Our target was the large ribosomal subunit protein uL22c from Cyanophora paradoxa. Its site consisted of an exposed strand edge, the helical surface beside it, and a neighboring stretch rich in basic residues.

Here is the target: MATEVKAIAKYVRTSPQKVRRILDQIRGKSYKEAVMLLSVMPYKACSIILKIVDSAAANAQVTKGFNKNKLIISKTFVDKGPTLKRFRPRAQGRGYKILKPTCHITVQVQDQSL

And here is the starting minibinder, 72 residues long: DDDDEVPYYIIVEGGDEEDNVRSLIGFLRRLLAEIEEDGDEDAEEILREILRLLRRDYGDNPRAQRALERFQ

This is the structural model for those sequences.
């Protein structure tokens, strides 16, 4: 019986470096501790990571019957995604490019009681 | 640098299929809106990747089938 649930956010428009710092803070924490940390940390990416953690925990509870209070953040990592090019037009019809980095964020939760 | 509804999607491996399908379709809608507004070739490439994923992994799902019919 699988004891882990993995949630992946794809094409998140933020830098891998910013995300990696936050993931380092929650790695190895319980679900409850991770939610608390993500709720108080002052980074925009925290809300996105919180959604990922919550998705993993909710699916673990609904799909496998795991207790959220006994889940631990067992693995986290971020991969570099494509860098998106945005064309911004100007008044004279000439535009410029803006480069928007993306990343793919993985959070795995594991049932501590097994 | 602060867009409130920047498109991305979340899937849970081994999780609920309907949740994953809804997440992908929501992303497709937001991505299509960006393509219509900006004409972004990178976004078009990502759109094609997601349609391929829906067809490959969720082709039997009725919600995914309706989305695939709508987008071609």

Every structure and every change in binding you will hear about was computed, and none was measured.

At the start, binder Tyr9, Ile11 and Glu13 paired backbone to backbone with target Lys10, Ile8 and Lys6. Binder Phe27 and Ile46 leaned on target Tyr11, while acidic side chains reached target Arg13 and Arg86. Each new design was compared with the best so far, which I'll call the working design.

We began with V6D and G15N, which made the binder a far looser predicted partner. Binder Val6 had rested on target Arg13, and Gly15 had grazed target Asn59 and Thr63. The mutant could not be placed reliably. Glycine allows tight turns that other residues resist, so its loss may have mattered, though either mutation could have been responsible.

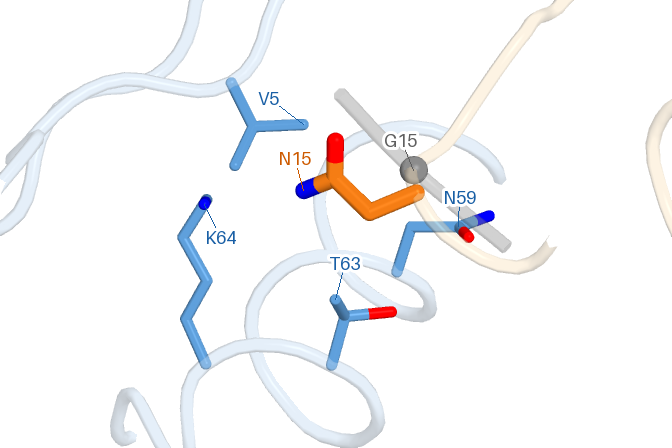
G15N is overlaid on the earlier pose, with the old residue gray, the new one orange, and target Val5, Asn59, Thr63 and Lys64 blue. Throughout, dashed lines are the polar contacts of just the one model drawn; only those that persist from model to model count as bonds in the text.

When D42E and E49Y were applied, modelled binding stayed about the same. Binder residue 42 kept its hydrogen bond to the backbone of target Lys85 and moved its packing from target Leu84 to that lysine. The new tyrosine only brushed target Tyr11. Neither mutation was kept.

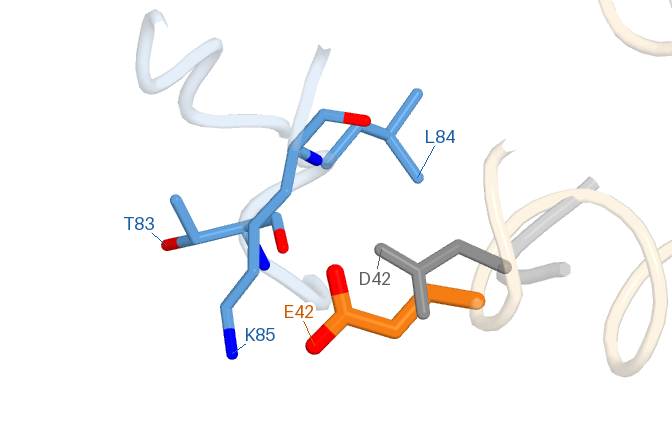
D42E is shown with target Thr83, Leu84 and Lys85.

P7L with E45Q probably left the binder holding about as tightly, by the prediction. Leucine took over proline's contact with target Arg13, although binder Val6 lost its own, and position 45 had no steady partner either way. The starting design stayed.

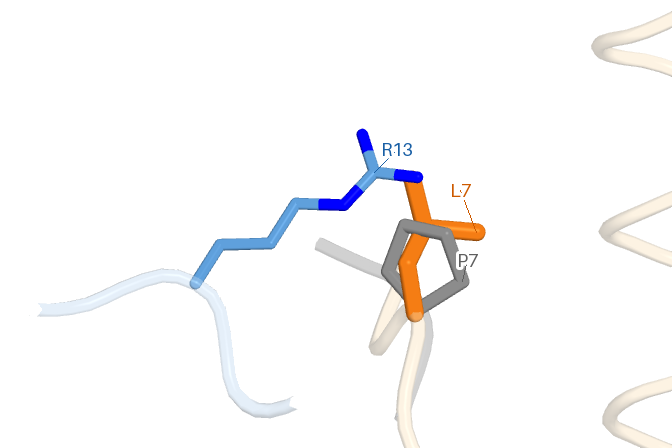
P7L is shown beside target Arg13.

With Y9D and F27M built in, the target was predicted to find a much looser partner. Both original rings had lain against target Tyr11, and binder Tyr9 also against target Lys10. No dependable pose remained, perhaps because a short acid and a flexible methionine could not replace that aromatic cluster.

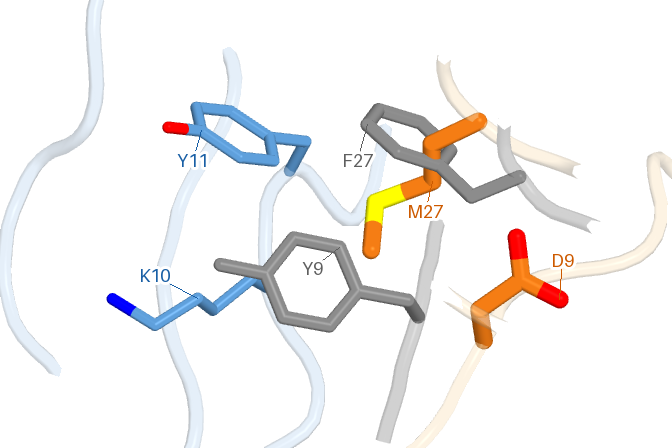
Y9D and F27M appear with target Lys10 and Tyr11.

When F27I and I46E were applied, computed binding weakened sharply. Both helix positions still touched target Tyr11, and the glutamate hydrogen-bonded to target His104. But the binder shifted, and its Tyr9 lost its packing on target Lys10 and Tyr11. A charge in this nonpolar patch may have favored a poorer arrangement.

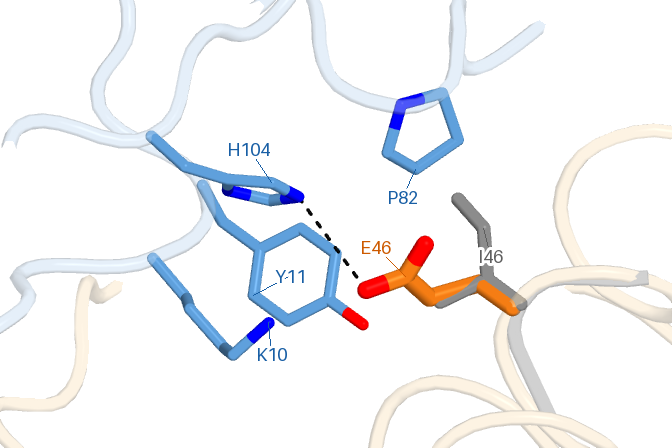
I46E appears with target Lys10, Tyr11, Pro82 and His104, the old binder overlaid on the new pose.

Y8F with L32A probably left the binder holding more tightly, according to the model. Binder Phe8, just before the strand, kept tyrosine's contacts with target Val12 and Ile48 and added Ala9. Dropping the hydroxyl plausibly suited that nonpolar patch. Binder Asp42 also gained a salt bridge to target Lys85. Position 32 had no steady contact, but could have helped indirectly. This became the working design.

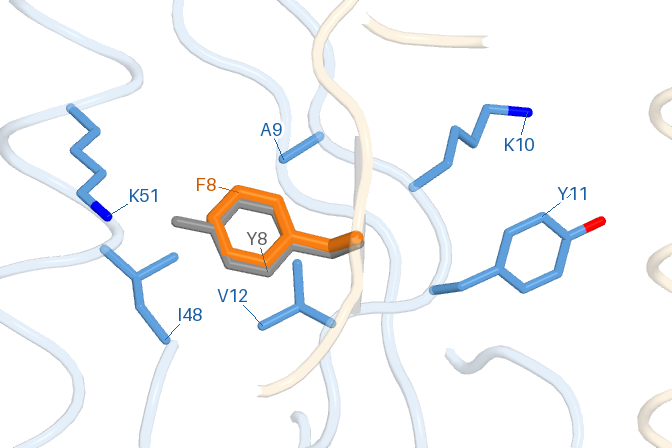
Y8F is shown among target Ala9, Val12, Ile48 and their neighbors.

Engineering in E5D and L53D gave a looser predicted partner. Neither position engaged the target steadily, before or after, although binder Asp42 traded its salt bridge for packing. The contacts explained little here; an aspartate may have unsettled the binder's second helix.

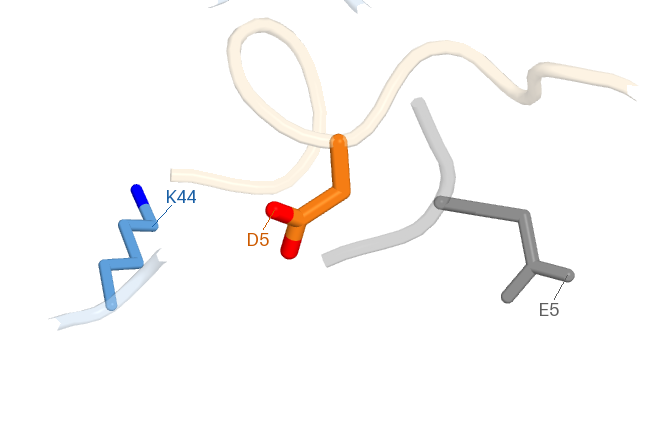
E5D is shown with target Lys44.

When P7L and D38H were applied, binding was expected to persist roughly unchanged. Leucine again lay on target Arg13. Binder Asp38 had formed a salt bridge with target Arg86, which histidine scarcely reached, suggesting that this bridge was dispensable. We kept the working design.

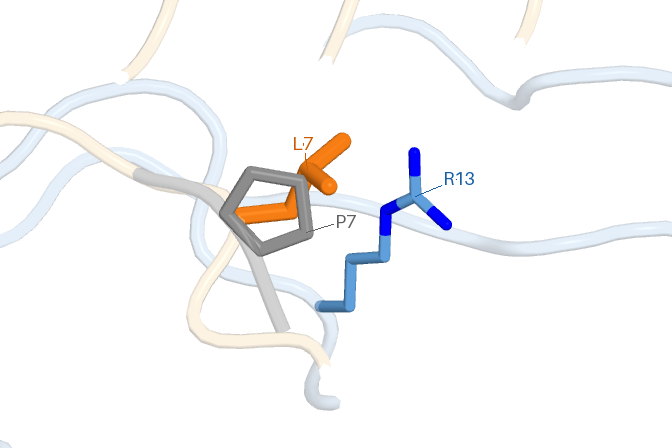
P7L appears next to target Arg13.

G15D with E49I probably left a far weaker binder, the calculation said. Gly15 had sat lightly against target Asn59 and Thr63, and binder Glu49 had by now acquired a hydrogen bond to target Tyr11, which an isoleucine side chain cannot make. With no trustworthy pose, the two effects could not be separated.

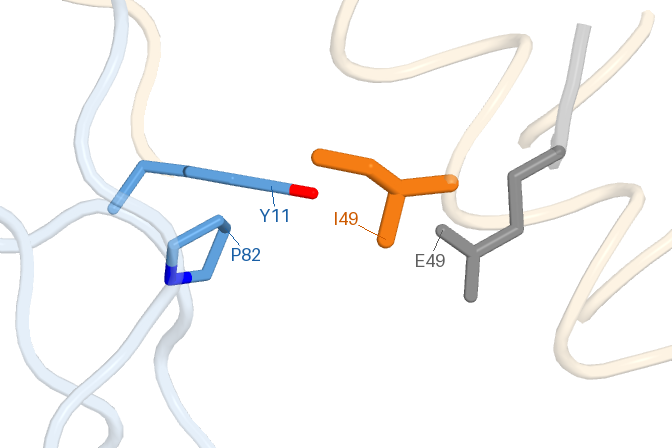
E49I is shown with target Tyr11 and Pro82.

With D42E and E45Q engineered in, the target was predicted to find a tighter partner. Binder Glu42 settled on target Leu84 and released Lys85, whose backbone now hydrogen-bonded to binder Asp40. The longer side chain may have let the adjoining loop sit better; position 45 still lacked a steady contact. Each mutation had appeared in a neutral pair earlier, so the gain seemed to depend on context. Both joined the working design.

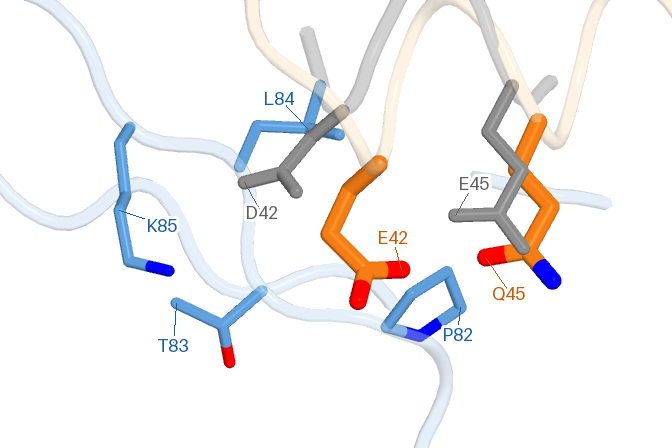
D42E and E45Q appear with target Pro82, Thr83, Leu84 and Lys85.

When D1Q and F8Q were applied, modelled binding weakened. The binder's first residue had no steady partner in either form. Its Gln8 still reached target Val12 and Ile48 but lost Ala9, and a polar amide was presumably a poorer match for those hydrocarbon side chains.

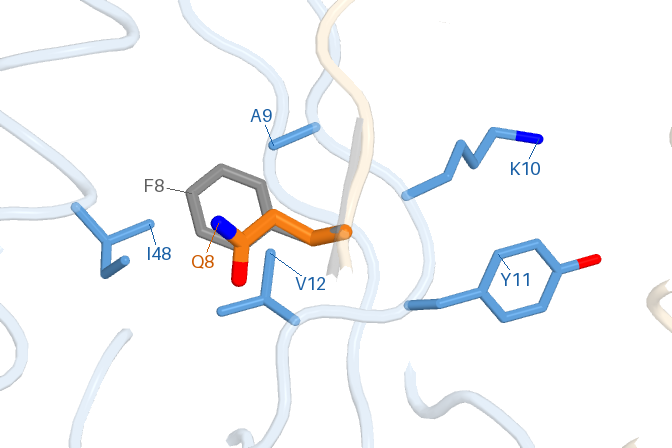
F8Q is shown among target Ala9, Val12, Ile48 and their neighbors.

F8L with E34M probably loosened the binder's hold, by the prediction. Leucine, though nonpolar, also missed target Ala9. Binder Glu34 had bridged to both target Arg13 and Arg86, whereas methionine merely lay against the latter. A new salt bridge from binder Glu37 to that arginine apparently did not compensate.

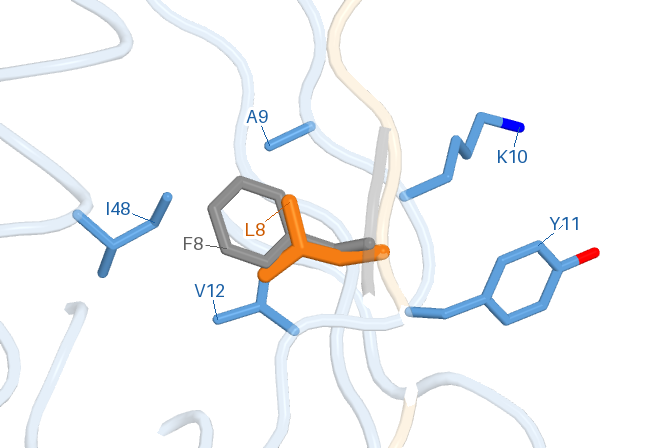
F8L appears with target Ala9, Val12, Ile48 and their neighbors.

Building in E49Y and L53D made a looser computed partner. Both positions had lacked steady contacts. Now the tyrosine lay on target Tyr11 and Pro82, and the aspartate bonded to target Lys10 and Tyr11. Yet binder Val12 lost target Ala7 and Ser55, and binder Asp16 lost target Asn59. Engaging the helix may have pried the strand's far end away.

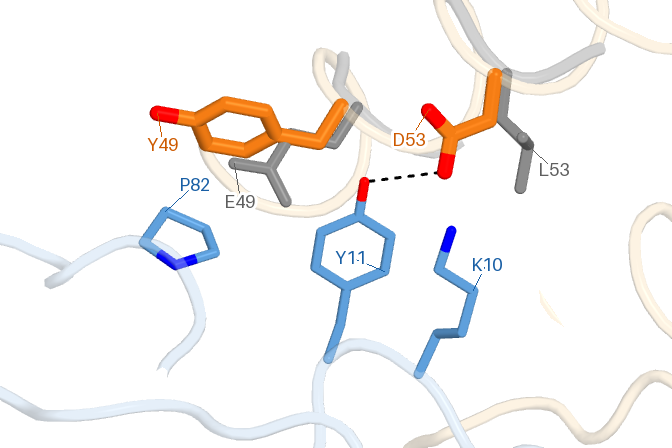
E49Y and L53D appear with target Lys10, Tyr11 and Pro82, the old binder overlaid on the new pose.

When G15M and E49Y were applied, predicted binding fell steeply, and no reliable pose emerged. Binder Glu49 had no steady contact, and tyrosine there had been tolerated in an earlier pair. Suspicion therefore fell on Gly15, whose loop, beside target Asn59 and Thr63, may have needed glycine's small size or flexibility.

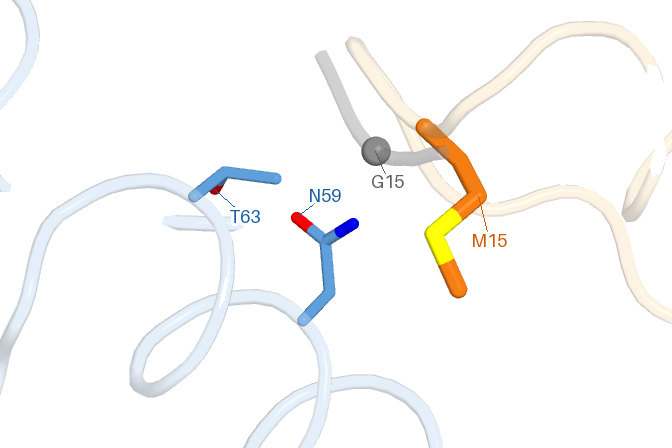
G15M is shown with target Asn59 and Thr63.

F8Y with E42D probably left the binder holding less tightly in the model. Both restored starting residues. Tyrosine gave up target Ala9, and aspartate reclaimed the backbone of target Lys85 while binder Asp40 let go. That mirrored the earlier gains, without telling us which reversal cost more.

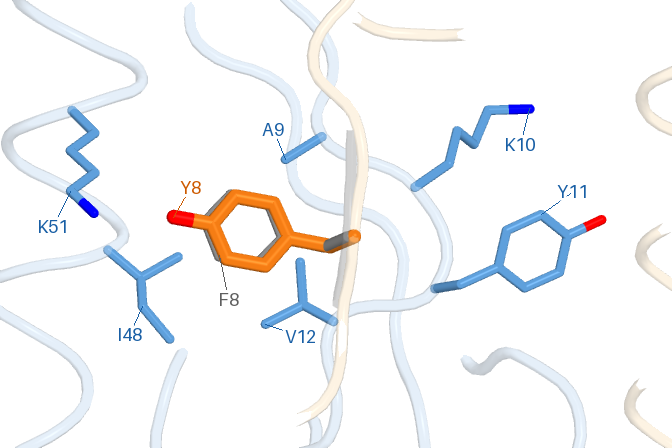
F8Y is shown among target Ala9, Val12, Ile48 and their neighbors.

With F8L and D40W engineered in, the target was expected to find a far looser partner. The binder shifted, and its residue 8 left target Ala9, Val12 and Ile48 to skim Lys10, Tyr11 and Arg13. Binder residue 40 exchanged its hydrogen bond to target Lys85 for packing on Leu84 and Arg86. Since F8L had not displaced the binder before, the bulky tryptophan likely contributed.

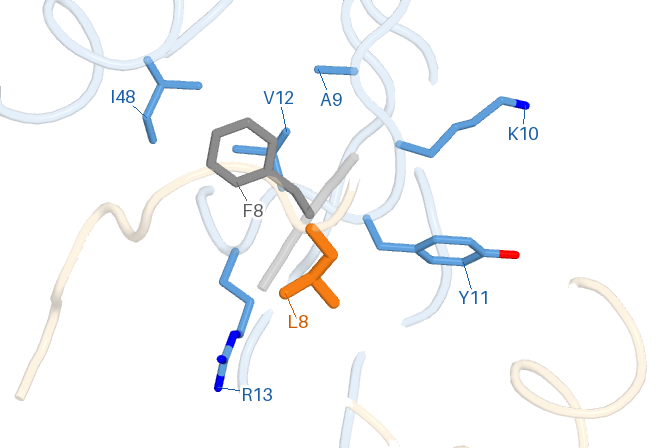
F8L appears with target Ala9 through Arg13, and Ile48.

When Y9F and E42D were applied, computed binding weakened. Phenylalanine preserved the strand pairing and the packing on target Lys10 and Tyr11. Aspartate again took the backbone of target Lys85 from binder Asp40. That repetition pointed toward position 42, though the missing hydroxyl could also have counted.

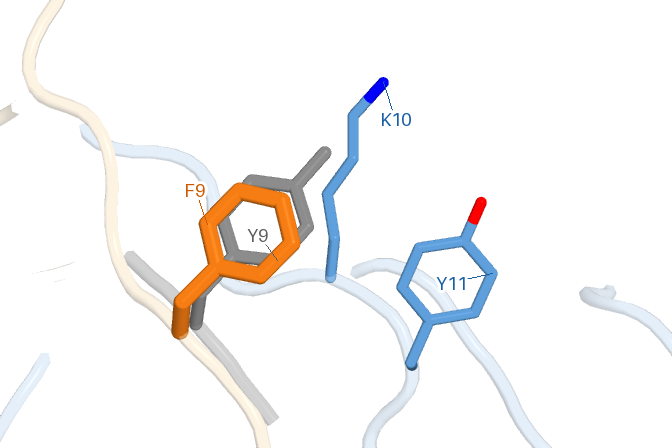
Y9F is shown with target Lys10 and Tyr11.

D16S with I46L probably left a much weaker binder, according to the prediction. Serine kept the backbone hydrogen bond to target Asn59, and leucine stayed on target Tyr11. The losses lay elsewhere: binder Val12, Glu34 and Asp40 lost links to target Ser55, Arg86 and Lys85, respectively. The mutated residues' own contacts did not explain so large a drop.

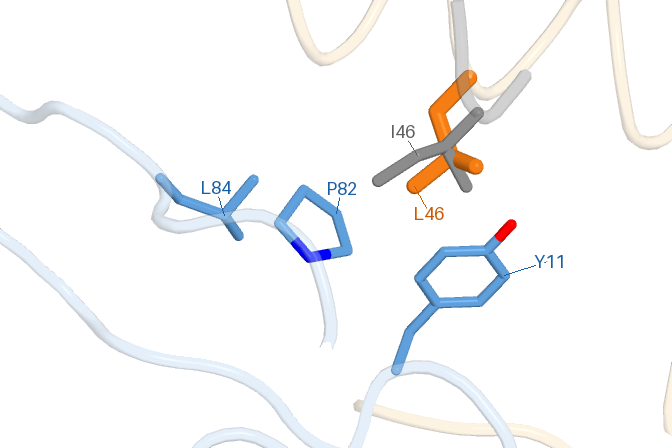
I46L appears with target Tyr11, Pro82 and Leu84.

Engineering in D3W and L31E gave a far looser modelled partner. Binder Asp3 had lacked a steady contact, and Leu31 had just grazed target Arg13. Both replacements engaged that arginine, tryptophan by packing and glutamate by a salt bridge. But the binder moved, its Phe8 left target Val12 and Ile48, and its Tyr9 unpaired from target Lys10. The new contacts seemed to compete with the strand's alignment.

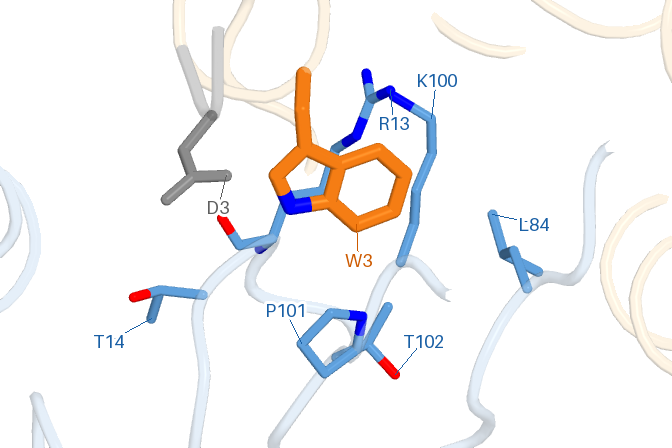
D3W appears with target Arg13, Leu84, Lys100 and their neighbors, the old binder overlaid on the new pose.

So the best design overall carried Y8F, L32A, D42E and E45Q. It was predicted to bind far better than the start, with a confidently modelled interface.

Here is its sequence: DDDDEVPFYIIVEGGDEEDNVRSLIGFLRRLAAEIEEDGDEEAEQILREILRLLRRDYGDNPRAQRALERFQ

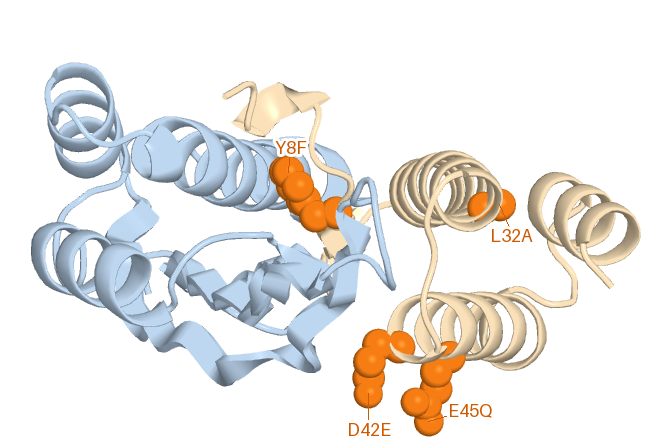
The final complex shows the target in pale blue and the binder in pale orange, with side chains that differ from the start as orange spheres.

What, then, did this target want? The predictions favored a binder strand paired with its exposed edge through positions 9, 11 and 13, with nonpolar Ile10 and Val12 lying against the target's helix. At binder position 8 they favored phenylalanine, the only residue tried there that reached target Ala9 as well as Val12 and Ile48. Around target Tyr11, they favored aromatic rings at binder positions 9 and 27 and isoleucine at 46.

On the basic side, the preferred arrangement was acidic: binder Glu34 bridging target Arg13 and Arg86, Asp40 on the backbone of target Lys85, and Glu42 against target Leu84.

Because the mutations came in pairs, the warnings for single positions remained inferences. Still, the predictions argued against replacing binder Gly15, putting acids at 9, 31, 46 or 53, or adding bulk at 40. They also argued against extra contacts at the margins whenever those came at the expense of the strand and its packing.